# Minibinder interface with endoribonuclease YbeY

The target is endoribonuclease YbeY from unclassified Candidatus Omnitrophota.

Target sequence: MTEGVKLPFSKEKAVRYAEKILSILGNRAGSICILFTDDALIRRLNKRYRKRDKSTDVLAFETGDIIISAETAARNSRGFGSTLADELKLYMIHGILHLSGYDDTTSPKKETMRIMEERVLKRL

Starting binder sequence: MDDFERVERVFREAAASLPGDGAKARLQVTVEDEEDGEPLDLSLELSRENGEYFAEVEVGDREHLFVASSAEALVAMIALYLRARAVHVHVRRQ

The predicted pose of the binder on its target:
């Protein structure tokens, strides 16, 4: 049996990061929920609600729901030489940017999103 | 009312009845997994701290964490999670 990925911060700290991200972006979203889960669960959500039978790093729904694969974050942080904590913060920022109206459907929009992610991450 | 709606109501009542910070409620949910059909028991622990709502799910050695700004947001995500895992669900309170 394979052990799951452990979060590198407490649940209370996760809330503080999310609140700070919302504050930096000037977002006054009413209700938000973040799920930290694994590749298998996020793949099922992606298939069921996005018709894409594959895993992904972050899913964001307009209802304020953000789903993050901690397994993907762990793999990507090792590949990039970053910490798991910073990778998870990037995924939280990415999800909240989507809820704030940003998208990455074109190359200019992807670049804008990347710049915003770096800016917000430095202020956490 | 379908199985998922009944489960959502139980979770809504459990979250609404958390008396204050540090309070916890544990619920057991049996799901019939969509992909393999085997019944699976999930243990969910709901908690409240500093006005924020949490759920922690243990499946084997794995933990899944829900962090929400309201009870309603928490329950909605739990419902999404359960619908992603199961064709049928059943809940009982511990």
């Amino acid at each position: 049996m394979t052990e799951g990925v452990k979060l590198p911060f407490s649940k209370e700290k996760a809330v503080r990061y999310a609140e700070k991200i919302l504050s930096i972006l000037g977002n006054r979203a009413g209700s938000i929920c973040i799920l930290f889960t694994d590749d298998a669960l996020i793949r099922r959500l992606n298939k069921r609600y996005r018709k894409r039978d594959k895993s992904t790093d972050v899913l964001a729904f307009e209802t304020g729901d953000i789903i993050i694969s901690a397994e993907t974050a762990a793999r990507n942080s090792r590949g990039f030489g970053s910490t798991l904590a910073d990778e998870l913060k990037l995924y939280m920022i990415h999800g909240i940017l989507h809820l704030s109206g940003y998208d990455d459907t074109t190359s200019p929009k992807k670049e804008t999103m990347r710049i915003m992610e770096e800016r917000v991450l430095k202020r956490l | 009312m379908d199985d998922f709606e009944r489960v959502e109501r139980v979770f809504r009542e459990a979250a609404a009845s958390l008396p204050g910070d540090g309070a916890k409620a544990r619920l057991q949910v049996t799901v019939e997994d969509e992909e393999d059909g085997e019944p699976l028991d999930l243990s969910l622990e709901l908690s409240r701290e500093n006005g924020e709502y949490f759920a922690e799910v243990e499946v084997g050695d794995r933990e899944h964490l829900f962090v929400a700004s309201s009870a309603e947001a928490l329950v909605a995500m739990i419902a999404l999670y359960l619908r992603a895992r199961a064709v049928h669900v059943h809940v009982r309170r511990q």

All structures and shifts in binding described here are computed predictions, not measurements.

## The sheet face at target V15

Step 1 makes the change F54W on the binder's third strand, and it scores below the starting design, which serves as the first reference. F54 lies against target K11 and V15. The larger indole keeps K11 but trades V15 for E12, and giving up a nonpolar partner for an acidic one may explain the drop.

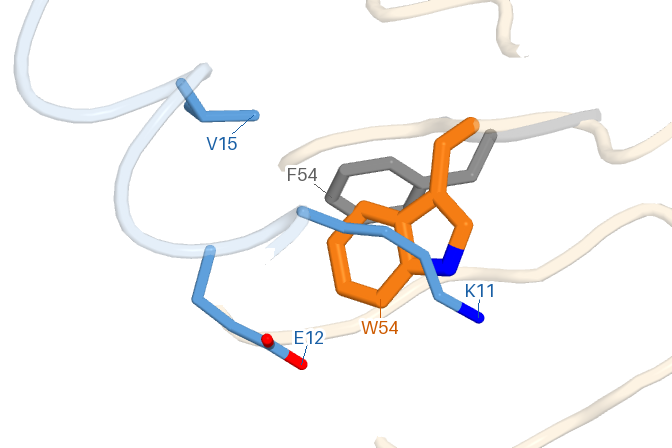
Binder F54W beside target K11, E12 and V15, with the old side chain gray, the new one orange and target residues blue. Each close-up shows one of several predicted models, with close polar atoms joined by dashes; some don't hold up in repeat predictions, and the text doesn't count them.

In step 2, E52L on the same strand leaves predicted affinity about level and is not kept. E52 touches target V15 and sits near the like charge of target E19. Leucine removes that pairing and contacts target V15, A18 and E19, but the apparently better match brings no clear benefit.

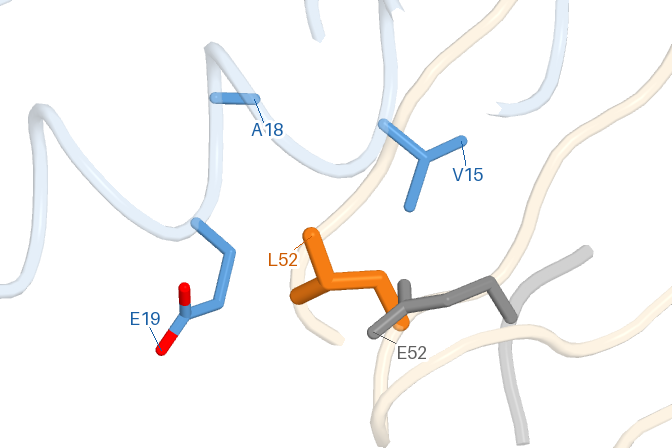
Binder E52L with target V15, A18 and E19.

## The helix and loop facing target R44 and R48

Step 3, R83L in the binder's second helix, scores far below the reference. R83 lies close to target R48, so removing its charge might be expected to relieve repulsion. Instead, the variant cannot be placed reliably on the target, and the original contacts do not explain why.

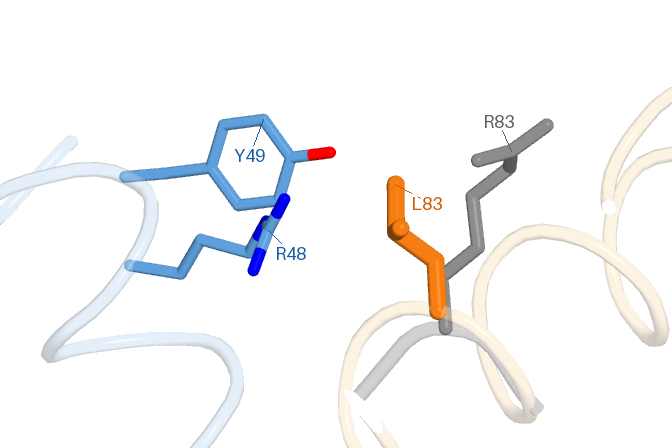
Binder R83L near target R48 and Y49.

With A84K, step 4, predicted affinity decreases sharply. This helix alanine rests against target L45, and the lysine variant has no dependable docked arrangement. A long, charged side chain probably fits poorly where a methyl group meets a leucine, especially with target R44 and R48 nearby.

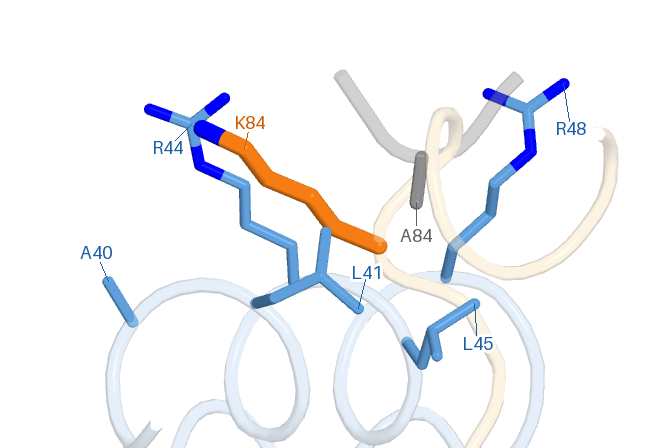
Binder A84K overlaid on the reference pose, among target L41, R44, L45 and R48.

Step 5 puts E35W into a binder loop and scores far below the reference. The glutamate lies along target R44 and forms a salt bridge with it, whereas tryptophan leaves the binder's placement uncertain. Either the lost charge or the added bulk could be responsible.

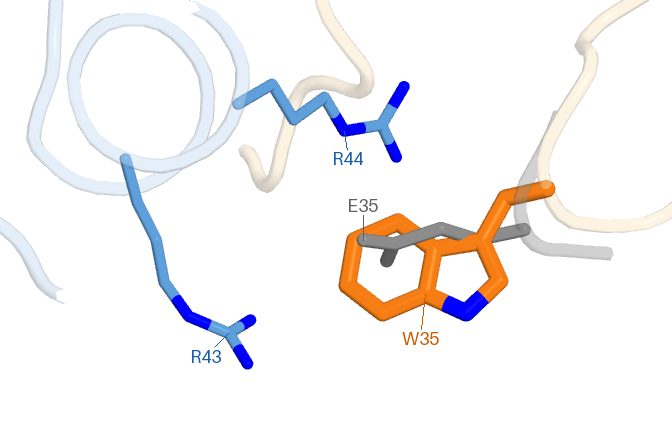
Binder E35W overlaid on the reference pose, beside target R43 and R44.

Step 6 returns to the helix with R83K, and predicted affinity decreases greatly. Lysine retains the positive charge, and the position now makes a backbone hydrogen bond with target R48. Binder H64 gains contact with target L41 and loses its hydrogen bond to target D38. These shifts hardly account for so large a drop, but together with R83L the result suggests that something specific to arginine matters.

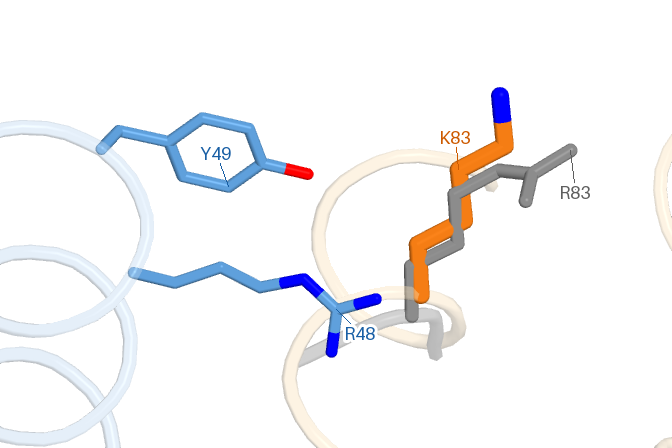
Binder R83K near target R48 and Y49.

## The paired strands and their margins

L74F, in the second helix, is step 7 and scores below the reference. Leucine only grazes target C33, and phenylalanine finds no consistent partner on the target. Binder V67 also loses contact with target V15, so the ring may disturb how the binder sits.

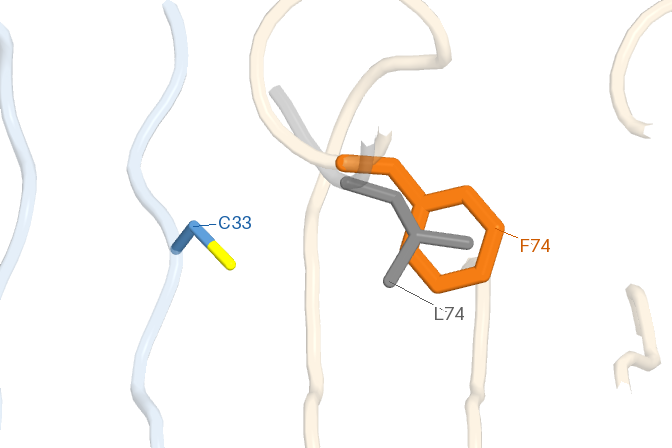
Binder L74F with target C33.

Step 8, E49A on the second strand, makes no real difference to predicted affinity and is not carried forward. Both side chains merely brush target E12, which fits a peripheral position that contributes little.

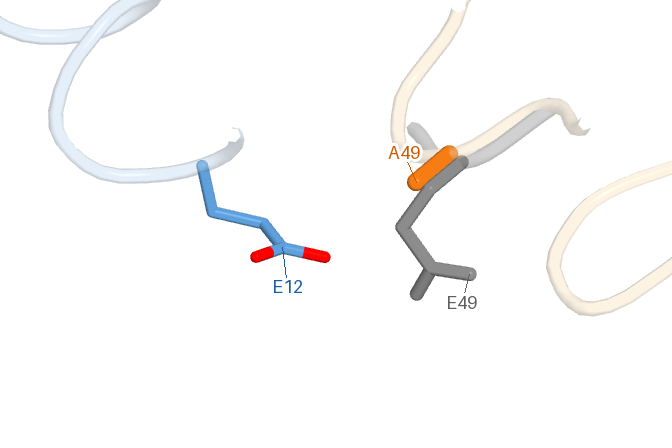
Binder E49A with target E12.

In step 9, L65K on the fourth strand scores far below the reference. L65 nestles among target L7, K11 and F36, while its backbone hydrogen-bonds to that of F36, helping pair the two proteins' strands. The lysine variant yields no trustworthy complex, plausibly because it puts a charge into a largely nonpolar site beside another lysine.

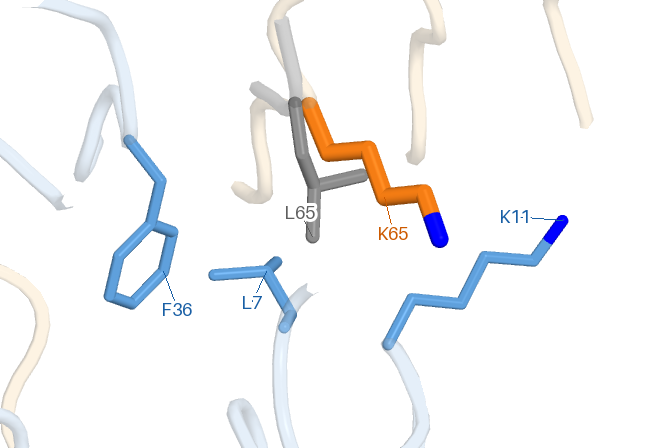
Binder L65K overlaid on the reference pose, among target L7, K11 and F36.

Step 10 makes S69F in the loop after that strand, and predicted affinity increases. Serine hydrogen-bonds to the backbone of target I32. Phenylalanine keeps the bond between the two backbones and lays its ring against target V15, A18, E19, L22, A29 and I32. Nearby, binder S70 loses its hydrogen bond to target S31, which binder A73 now touches. Covering this mostly hydrophobic patch likely outweighs the lost polar contacts, and the S69F design becomes the reference.

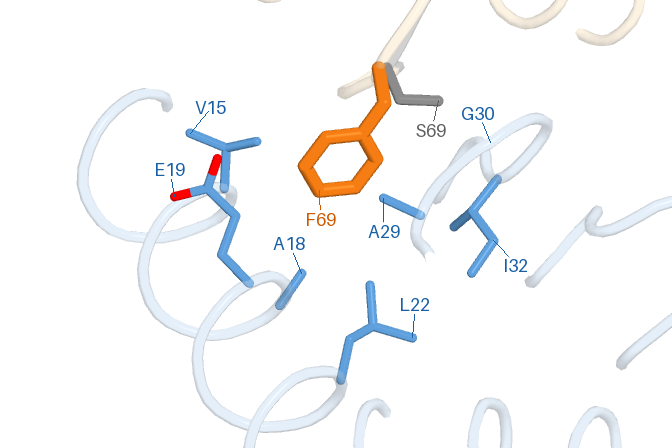
Binder S69F with target V15, A18, E19, L22, A29 and I32.

V67I on the fourth strand, step 11, scores about the same as this new reference, so valine stays. Both residues touch target V15 and pair with the backbone of target I34. Isoleucine adds contacts with target A14, I34 and F36, so the site seems to accept an extra methyl group without rewarding it.

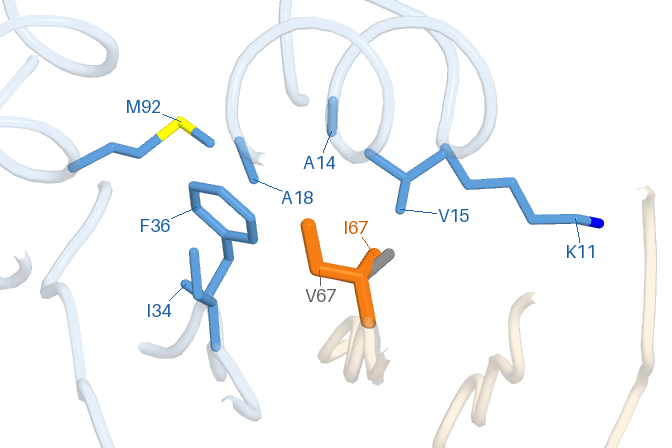
Binder V67I among target A14, V15, I34 and F36.

## The target helix from K11 to E19

With F54Q in step 12, predicted affinity decreases. Glutamine still reaches target V15 but no longer lies against target K11. Tryptophan loses the opposite partner, which suggests that a phenyl ring has the shape and nonpolar surface to span both.

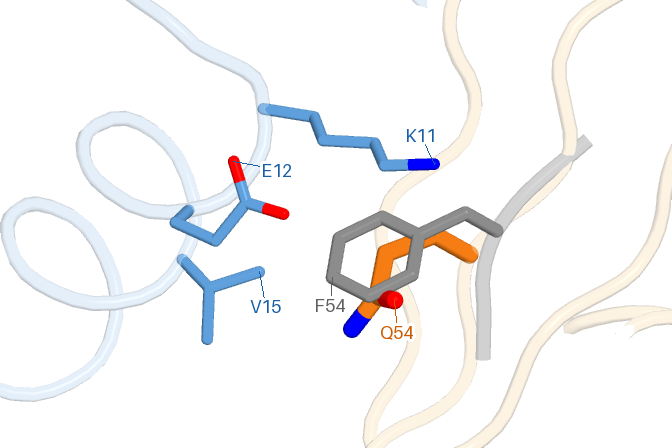
Binder F54Q beside target K11, E12 and V15.

Step 13, E52K, scores level with the reference and is not adopted. Lysine keeps the contact with target V15 and turns the like-charge pairing with target E19 into a salt bridge. Meanwhile, binder E35 loses its salt bridges to target R43 and R44. The effects may cancel, or the new ion pair may simply be worth little.

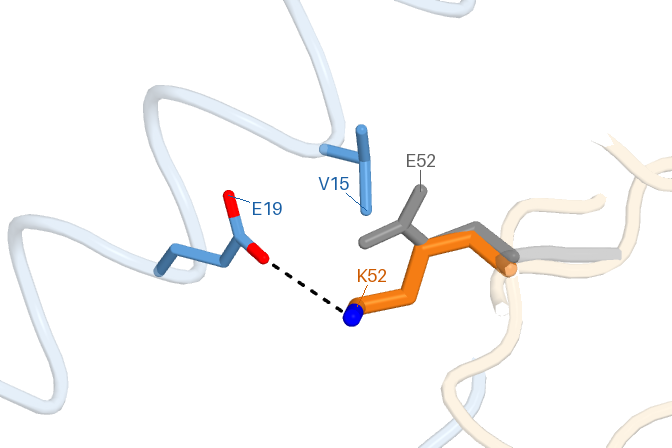
Binder E52K with target V15 and E19.

Step 14 tries E52S, and predicted affinity again holds steady, leaving the reference as it is. Serine touches target V15 and places no charge beside target E19. With acidic, basic, nonpolar and small polar residues all faring alike, binder position 52 appears permissive.

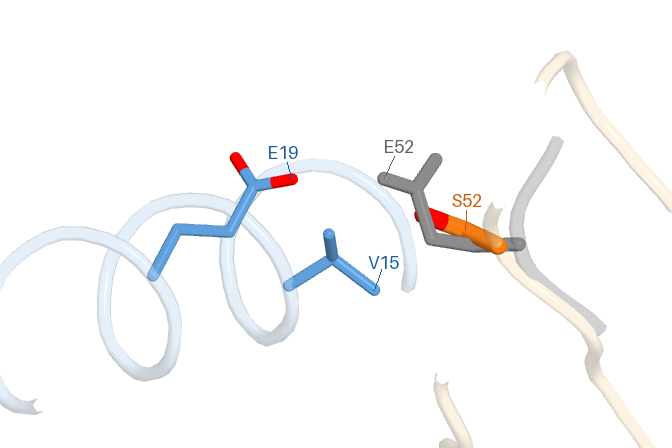
Binder E52S with target V15 and E19.

## The sheet and helix around target C33 to F36

A68L on the fourth strand, step 15, scores far below the reference. Alanine sits against target C33, between binder residues that hydrogen-bond to the target's backbone. With leucine, no binding mode is predicted with confidence, probably because there is too little room beside the paired strands.

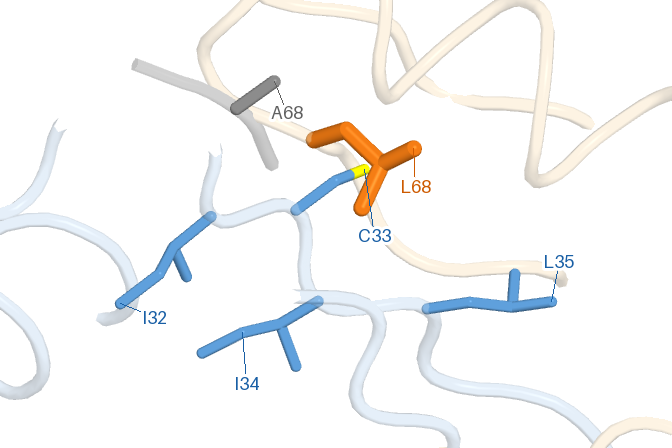
Binder A68L overlaid on the reference pose, along target I32, C33, I34 and L35.

Step 16 makes S47G farther across the sheet, on the second strand, and predicted affinity decreases. Serine has only a glancing contact with target K11, and glycine has no lasting one. Binder F69 loses touch with target V15, although binder E49 gains a salt bridge to target R16. Glycine generally suits strands poorly, so it may loosen the sheet that supports the interface.

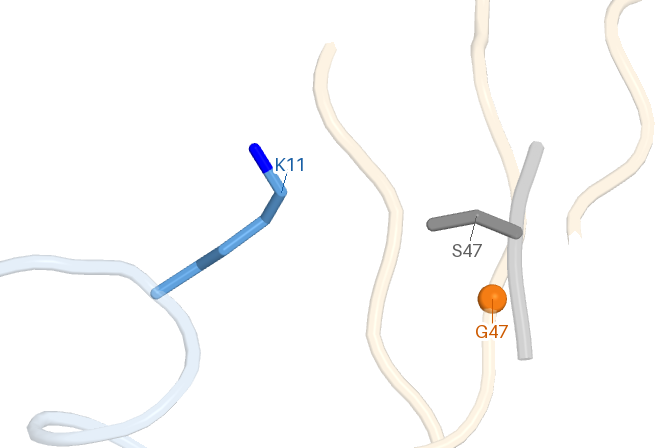
Binder S47G near target K11.

In step 17, V67F scores below the reference. The ring keeps target V15 and adds contacts with target A14, A18, I34 and F36. However, binder F69 loses both its contact with target A18 and its backbone hydrogen bond to target I32. The two rings seem to compete for space, a conflict the smaller isoleucine avoids.

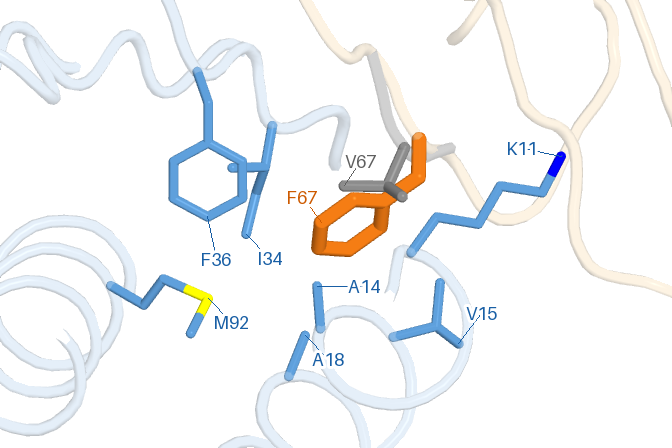
Binder V67F among target A14, V15, A18, I34 and F36.

Step 18, M77T in the second helix, scores above the reference and is kept. Methionine contacts target C33, L35, D65 and I67. Threonine gives up I67, retains C33 and L35, and hydrogen-bonds to D65, so its hydroxyl probably suits the acidic edge of this nonpolar patch. Elsewhere, binder Y81 reaches target L35 and binder D61 hydrogen-bonds to the backbone of target G4, while binder E35 loses its salt bridges. The shorter side chain may let the binder settle differently.

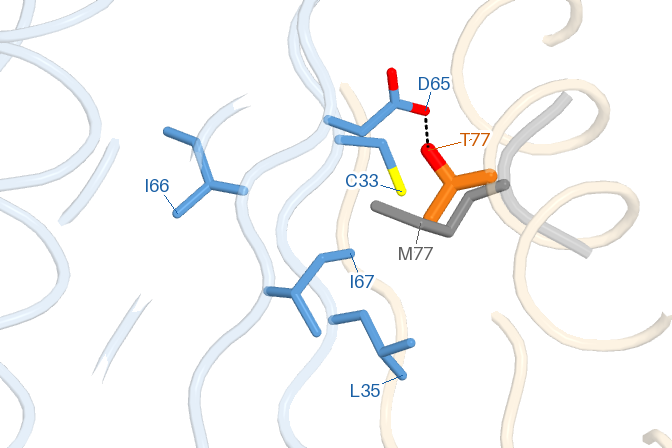
Binder M77T with target C33, L35, D65 and I67.

## The whole interface

The best design is S69F/M77T, which scores far above the start and has a confidently predicted interface.

Final binder sequence: MDDFERVERVFREAAASLPGDGAKARLQVTVEDEEDGEPLDLSLELSRENGEYFAEVEVGDREHLFVAFSAEALVATIALYLRARAVHVHVRRQ

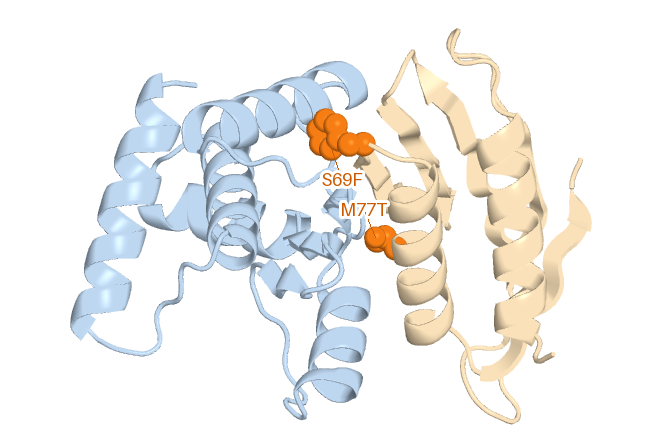
The final complex, with the target pale blue, the binder pale orange and the S69F/M77T side chains as orange spheres.

The predictions favor a binder whose positions 65, 67 and 69 pair with the backbone of target F36, I34 and I32, with nonpolar side chains sized to each site. On the binder, that means leucine at 65, valine or isoleucine at 67, a small alanine at 68, and phenylalanine at 69 to cover the target helix from V15 to L22. Binder F54 extends that cover across target K11 and V15.

In the binder's second helix, they favor a short, hydroxyl-bearing threonine at 77 facing target D65, arginine at 83 despite its like-charged neighbor, and alanine at 84 against target L45. Binder positions 49 and 52 tolerate the changes tried, but removing their negative charge brings no predicted gain.

The predictions disfavor lysine at binder positions 65 and 84, large side chains at 67 and 68, aromatic replacements at 35 and 74, and glycine at 47. Added contacts appear most useful when they leave the backbone pairing and neighboring side chains in place.